Side-chain preferences of a minibinder against a flavobacterial HPt domain

A histidine flanked by two lysines was the landmark of this site, a polar spot beside a stretch of leucines and isoleucines on neighbouring helices. It belonged to the target, an HPt domain-containing protein from Flavobacteriia, against which variants of a 67-residue minibinder were compared. The structures and binding effects described here, however reasonable they look, were computed rather than measured.

Target sequence: MEQPNLSLIKEIAGNDEDFQNSIFSILKKEFPIERDLYMENFGAQDLEKAADDVHKLKHKISLLGLPKGFEIATKYEKELRASNTELHDNFVEILNKIHVYLNN

Starting binder: MTFMEKLTEAWLDFLKSQGEKYFKSLGIDVDKMTDKELFNAVTAADPSFYRIYKRLKKILDQIKADQ

Computed backbone of the complex, before any changes:
Amino acid sequence: MEQPNLSLIKEIAGNDEDFQNSIFSILKKEFPIERDLYMENFGAQDLEKAADDVHKLKHKISLLGLPKGFEIATKYEKELRASNTELHDNFVEILNKIHVYLNN
Amino acid sequence: MTFMEKLTEAWLDFLKSQGEKYFKSLGIDVDKMTDKELFNAVTAADPSFYRIYKRLKKILDQIKADQ
């Protein structure tokens, strides 16, 4: 069972904490905005825009050390563009783990 | 500004800060160097910097390929 972590960000930034923090700060700023947009578009039944939101979120999911979450998001984006919402609860669970992590 | 562009901007700021770290005391004005010149100089002074660059480039290339 994977949890959000900084291993990939640290691998990218090496020993430089300022660069790590710069990457992390981008995530902290953008993730809640994109999560809120996803919830809004999904709730409005605009599945094409919801899929666009998943597309933006999945790379942030990956960067936060969630390769299985990235795989789910990749499958879910494709399913949403085909009007299949089956993975919604799974995707929201991933978003909630990240939300808790970024606000801890 | 896109996520890729924000990551690239963070990278360029990081590159400049590394150039200042290694070269300011030598009287070298990093602001007059191209990004390529600065990258070459910083990687020569700190070989671990090249590895950082390659890892970031791999991620940026993956994001670009997914567009």

The starting binder met the target with its first and third helices. From helix 1, Phe3 lay against the target's Ile26, Leu27, Lys60 and Leu63, while Leu7, Trp11 and Phe14 continued along the surface around the target's Ile23 and Phe19. From helix 3, Arg55, Leu56 and Ile59 gathered around the target's Ile12, and Ile63 and Asp66 reached the landmark histidine, His59. Each variant carried one mutation made on the running best, which at first was this starting design.

Lys6Arg, in binder helix 1, improved predicted binding. The lysine had rested on the target's Ile26 and formed a salt bridge with its Glu30. Arginine kept both interactions, although it came near the like charge of target Lys29, and binder Phe3 gained a contact with target His59. Since the charge was the same, the benefit may have come from better hydrogen-bonding geometry or a small adjustment of the helix. This variant became the running best.

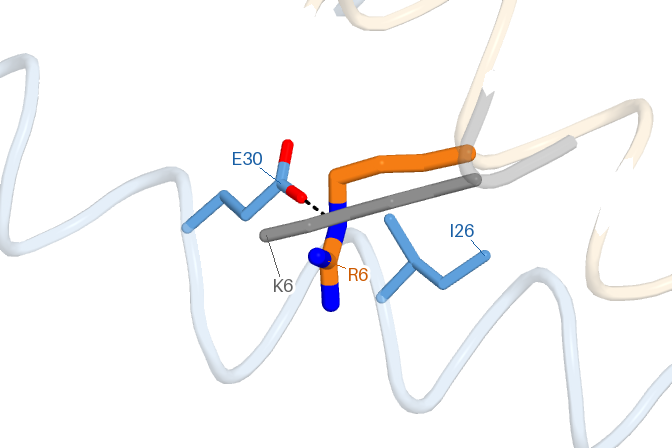
Lys6Arg beside target Ile26 and Glu30, with the old side chain in gray, the new one in orange and target residues in blue. The close-ups each come from a single predicted structure, whose polar contacts are dashed; the text goes by what most predictions agree on, which may be fewer bonds.

Phe49Val, in helix 3, gave a better predicted binder. Neither the phenylalanine nor the smaller valine held a consistent contact with the target, so the contacts did not explain the gain. Val49 was carried forward along with Arg6.

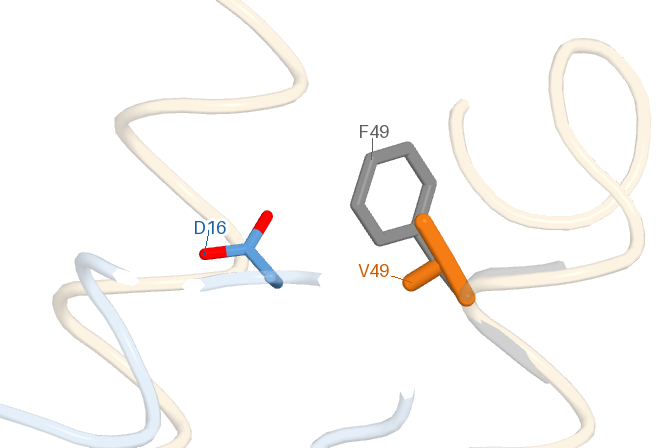
Phe49Val, shown with target Asp16.

Asp66Asn, near the end of helix 3, was strongly disfavored by the calculation. The aspartate had made a salt bridge with target Lys58 and a hydrogen bond to target His59, whereas the asparagine variant could not be placed reliably on the target. Asparagine has nearly the same shape but no charge, which suggested that the carboxylate mattered at this basic edge of the site. Asp66 stayed.

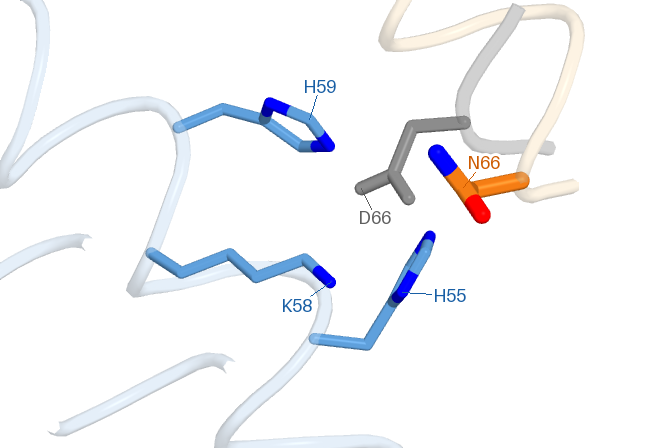
Asp66Asn with target His55, Lys58 and His59.

Asp66Trp greatly reduced predicted binding. No dependable bound arrangement emerged, so the tryptophan's contacts could not be read. A neutral indole could not have replaced the ion pair with target Lys58, and its bulk may have been a further burden. The running best did not change.

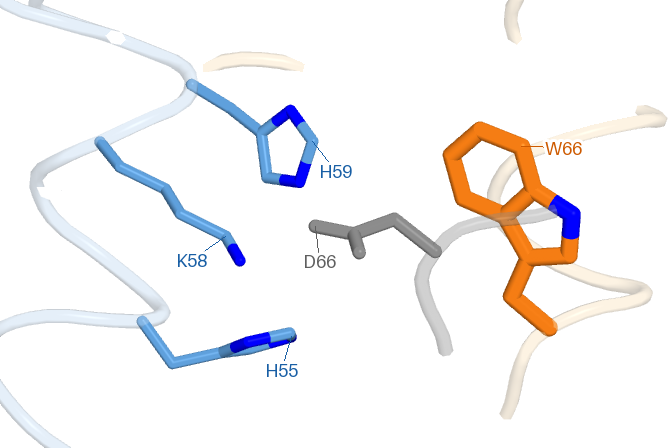
Asp66Trp laid onto the earlier design's pose, with target His55, Lys58 and His59.

Thr2Ser, in the loop before helix 1, left predicted binding essentially unchanged. Neither residue engaged the target in a lasting way, consistent with little consequence from removing a methyl group there. Binder Trp11 lost its packing against target Phe19 without an evident cost. The running best kept Thr2.

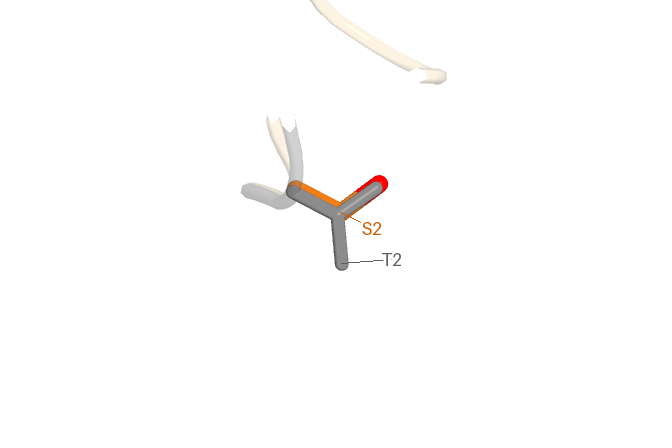
Thr2Ser, with no target residue near enough to be drawn.

Ile59Arg, in helix 3, made a far poorer predicted binder and was set aside. The isoleucine had sat against the target's Leu8 and Ile12, and with arginine the binder's position became uncertain. The likely difficulty was bringing a charged group onto a hydrocarbon surface that offered nothing in exchange for its lost water.

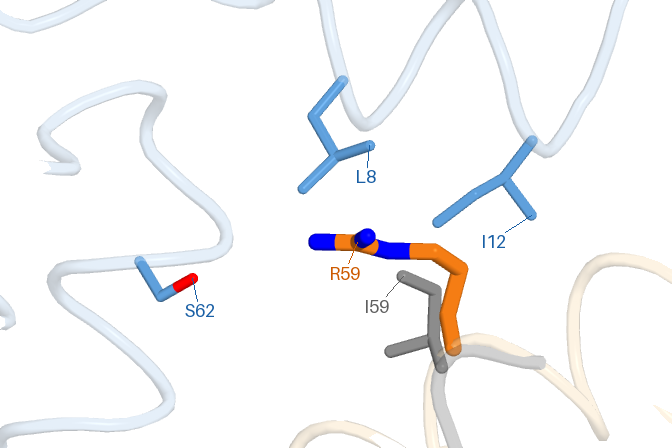
Ile59Arg superimposed on the earlier design's pose, with target Leu8, Ile12 and Ser62.

Phe3Tyr, at the start of helix 1, was expected to reduce affinity sharply. The phenylalanine had been nestled among the target's Ile26, Leu27, His59, Lys60 and Leu63, but the tyrosine variant yielded no trustworthy complex. The only addition was a hydroxyl, so the tip of the ring probably lay where there was little room or no suitable hydrogen-bond partner. Phe3 was retained.

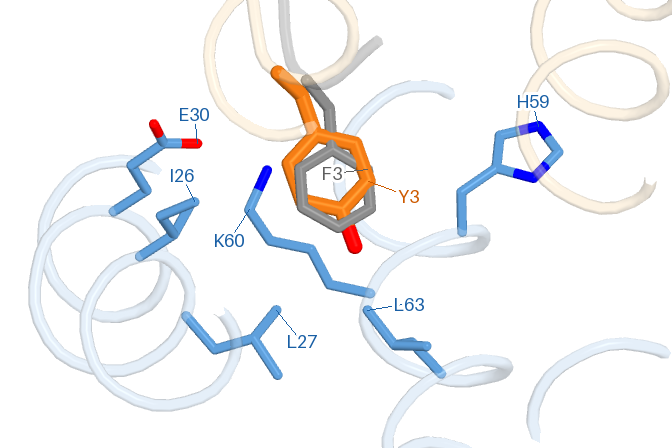
Phe3Tyr among target Ile26, Leu27, Glu30, His59, Lys60 and Leu63.

Ile59Phe was favored by the calculation. The ring preserved the isoleucine's contacts with target Leu8 and Ile12 and also reached target Leu63, which binder Phe3 already touched from the other helix. It appeared to fill out the hydrophobic centre of the interface while adding no polar atoms. Elsewhere, binder Asp66 came close to the like charge of target Glu77. Phe59 joined Arg6 and Val49 in the running best.

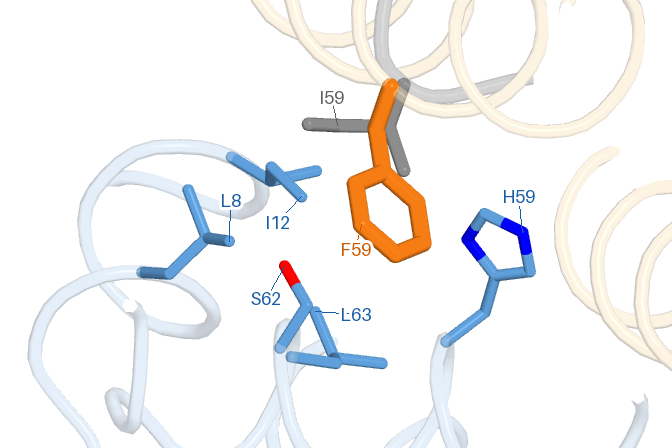
Ile59Phe with target Leu8, Ile12, His59, Ser62 and Leu63.

With Phe59Asp, predicted binding was greatly reduced. Where the ring had spanned the target's Leu8, Ile12 and Leu63, the aspartate left the binder without a well-defined placement. A short, charged side chain presumably covered little of this patch and was costly to bury, echoing the arginine result with the opposite charge. The mutation was dropped.

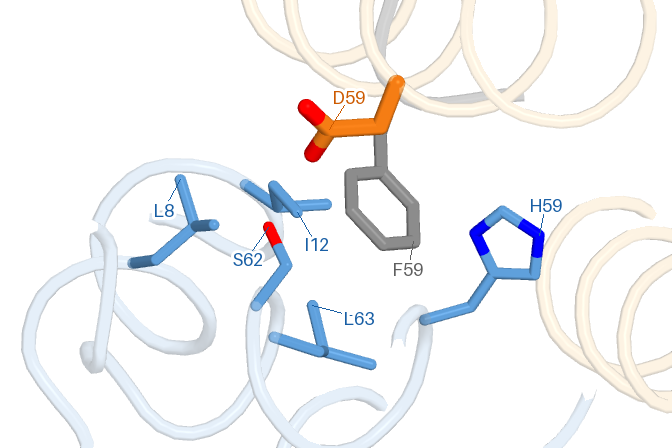
Phe59Asp with target Leu8, Ile12, His59, Ser62 and Leu63.

Phe59His produced a much poorer predicted binder. Histidine still touched the target's Ile12 and Leu63 but no longer reached its Leu8. A flat ring alone was evidently insufficient, probably because imidazole is smaller and more polar than a phenyl group. Phe59 remained in place.

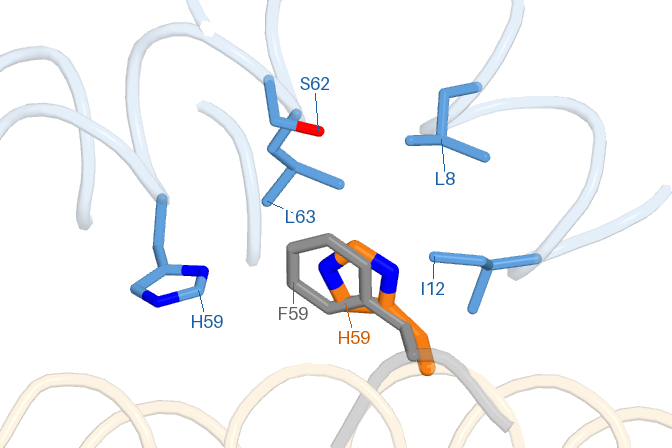
Phe59His with target Leu8, Ile12, His59, Ser62 and Leu63.

The calculation strongly disfavored Phe59Trp. Tryptophan met the same target residues as phenylalanine, Leu8, Ile12 and Leu63, so its own contacts did not account for the result. However, binder Phe3 lost touch with target His59, and binder Asp66 moved away from target Glu77. Those shifts hinted that the larger ring had altered how the binder sat. The running best kept its phenylalanine.

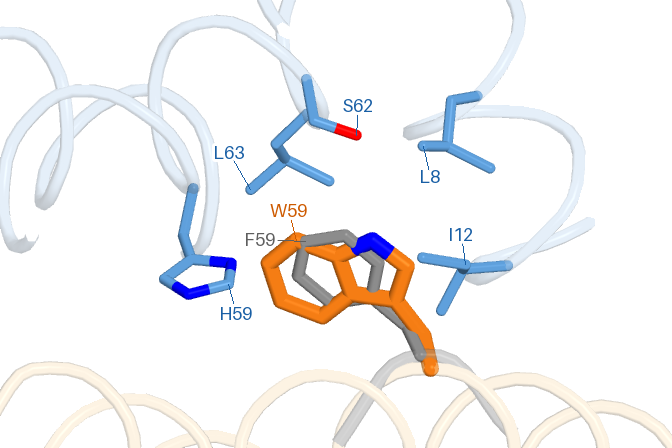
Phe59Trp with target Leu8, Ile12, His59, Ser62 and Leu63.

Asp66Leu was expected to reduce affinity by a large margin. Leucine lay against the target's His59 and Phe70, but gave up the salt bridge to its Lys58 and the hydrogen bond to His59. Binder Arg6 also drew near target Lys29. Neither the new nonpolar contact nor relief from the charge of target Glu77 seemed to repay the loss of the carboxylate, in keeping with the asparagine and tryptophan variants at this position. Asp66 was kept.

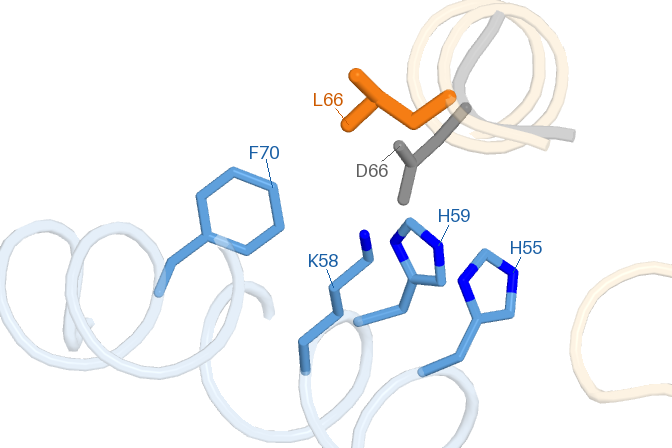
Asp66Leu with target His55, Lys58, His59 and Phe70.

Trp11Arg, in helix 1, gave a far poorer predicted binder and was not taken forward. The tryptophan only grazed target Phe19 in the running best, and arginine did the same. Binder Asp66 was no longer near target Glu77, but these contacts offered no explanation for so large a drop. The tryptophan may have served mainly to support the binder's own helical packing.

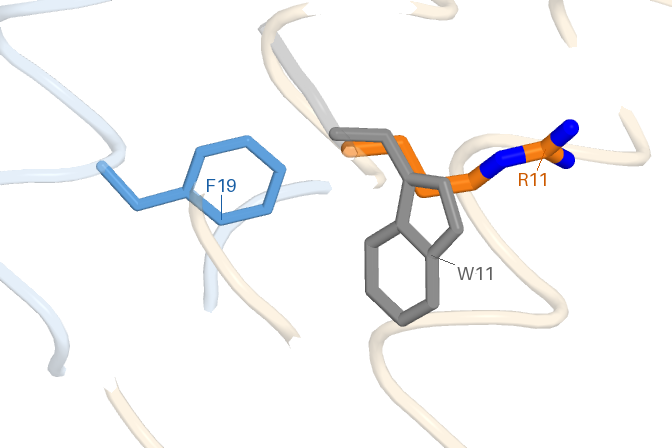
Trp11Arg beside target Phe19.

Phe3Tyr, now made in the design carrying Phe59, greatly reduced predicted binding. This time the complex could be interpreted: tyrosine kept the contacts with the target's Ile26, Leu27, His59 and Lys60, but lost the one with its Leu63. That fitted the idea that accommodating a hydroxyl pulled the ring off part of its hydrophobic seat. Phe3 again stayed.

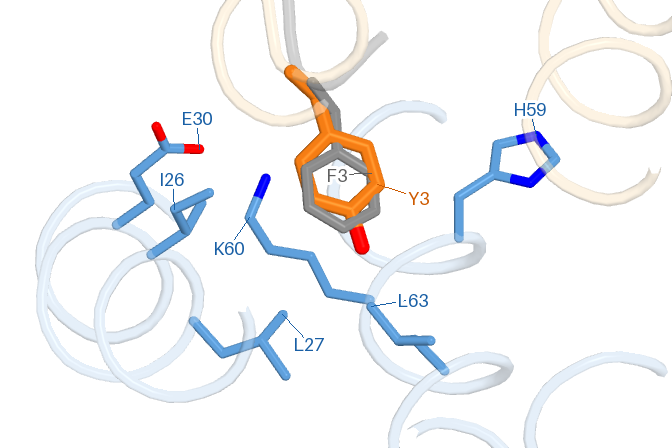
Phe3Tyr with target Ile26, Leu27, Glu30, His59, Lys60 and Leu63.

Ile63Tyr, in binder helix 3, was heavily disfavored by the calculation. Both side chains leaned on target His59, but with tyrosine present, binder Phe3 lost its contact with that histidine and binder Arg6 approached target Lys29. The longer aromatic side chain may have crowded the region where the two binder helices converged on the target. The isoleucine was retained.

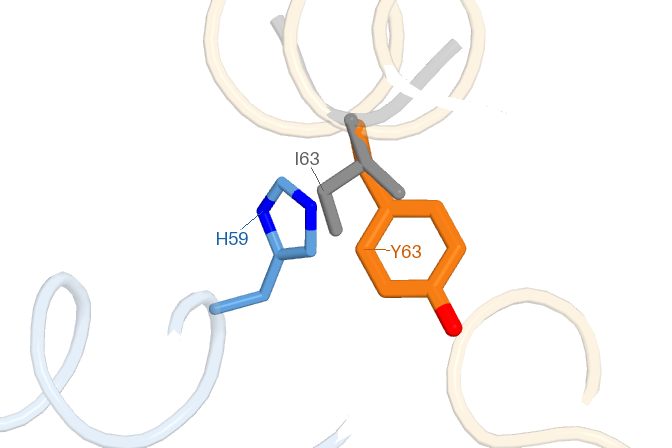
Ile63Tyr beside target His59.

After Arg6Asn, predicted binding was about the same. Asparagine stayed against target Ile26 and replaced the salt bridge to target Glu30 with a hydrogen bond, while binder Asp66 picked up a contact with target His55. Since a neutral amide matched arginine, and arginine had outperformed lysine, the fit of the polar group seemed to count for more than its charge. With no clear gain, the running best kept Arg6.

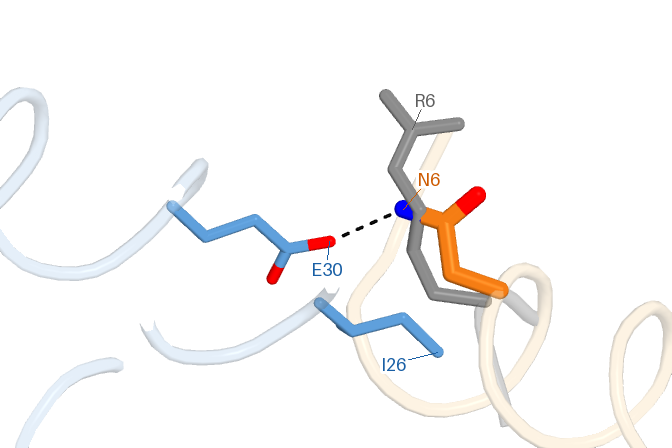
Arg6Asn with target Ile26 and Glu30.

Leu7Ala, in helix 1, was expected to reduce affinity severely. The leucine had covered target Ile23, and the alanine variant had no convincing position on the target. A methyl group probably left a gap in the hydrophobic stripe one turn along from binder Phe3. Leu7 was left as it was.

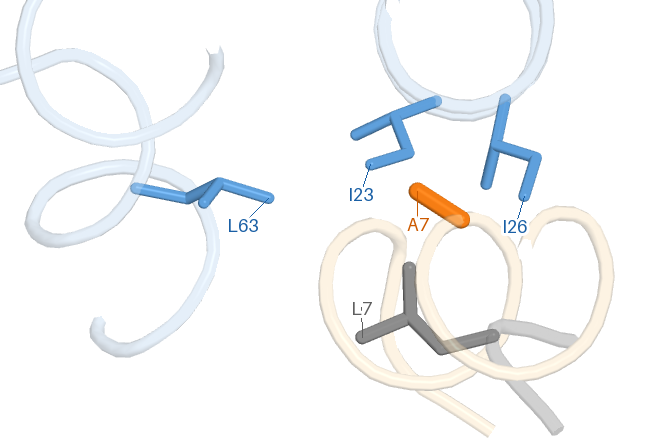
Leu7Ala laid onto the earlier design's pose, with target Ile23, Ile26 and Leu63.

Trp11Tyr resulted in a much poorer predicted binder. The tryptophan's contact with target Phe19 had been marginal, yet with tyrosine the complex could not be modelled with any assurance. As with arginine at this position, direct contacts did not explain the loss, and a structural role for the large indole remained only an inference. Trp11 was retained.

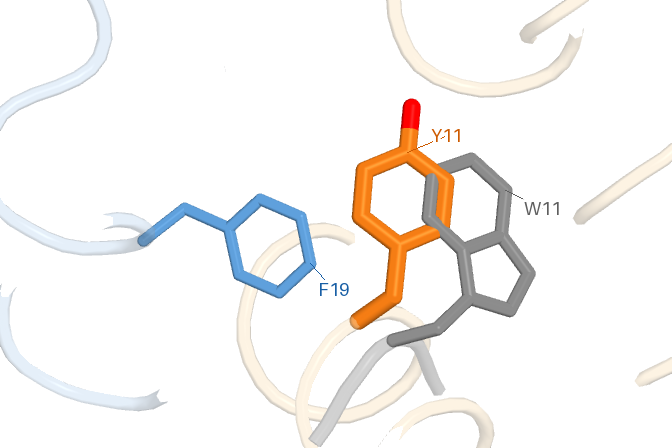
Trp11Tyr beside target Phe19.

The best design overall carried Lys6Arg, Phe49Val and Ile59Phe. It was a far better predicted binder than the start, and its interface was modelled with confidence.

Final binder: MTFMERLTEAWLDFLKSQGEKYFKSLGIDVDKMTDKELFNAVTAADPSVYRIYKRLKKFLDQIKADQ

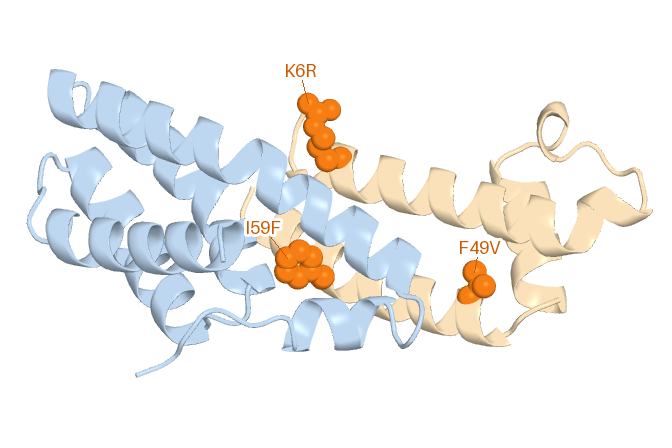
The whole final complex, with the target in pale blue, the binder in pale orange and the side chains that differ from the start as orange spheres.

Taken together, the predictions favored a closely fitted hydrophobic centre with polar contacts at its edges. The centre called for phenylalanine at binder position 3, among the target's Ile26, Leu27 and Leu63, leucine at position 7 over the target's Ile23, and phenylalanine at position 59 across its Leu8, Ile12 and Leu63. Beside target His59, isoleucine was preferred to tyrosine at binder position 63. The binder's Phe14, Ile52, Arg55 and Leu56 completed the interface around target Ile12 and Phe19, but were never varied.

At the edges, the predictions favored aspartate at binder position 66, paired with target Lys58 and His59, and either arginine or asparagine at position 6 as a partner for target Glu30. They also preferred the binder's Trp11 and Val49, for reasons the target contacts did not reveal. The changes they argued against were a charged, polar or oversized side chain at binder position 59, a hydroxyl on the ring at position 3, trimming position 7 to alanine, and giving up the negative charge at position 66.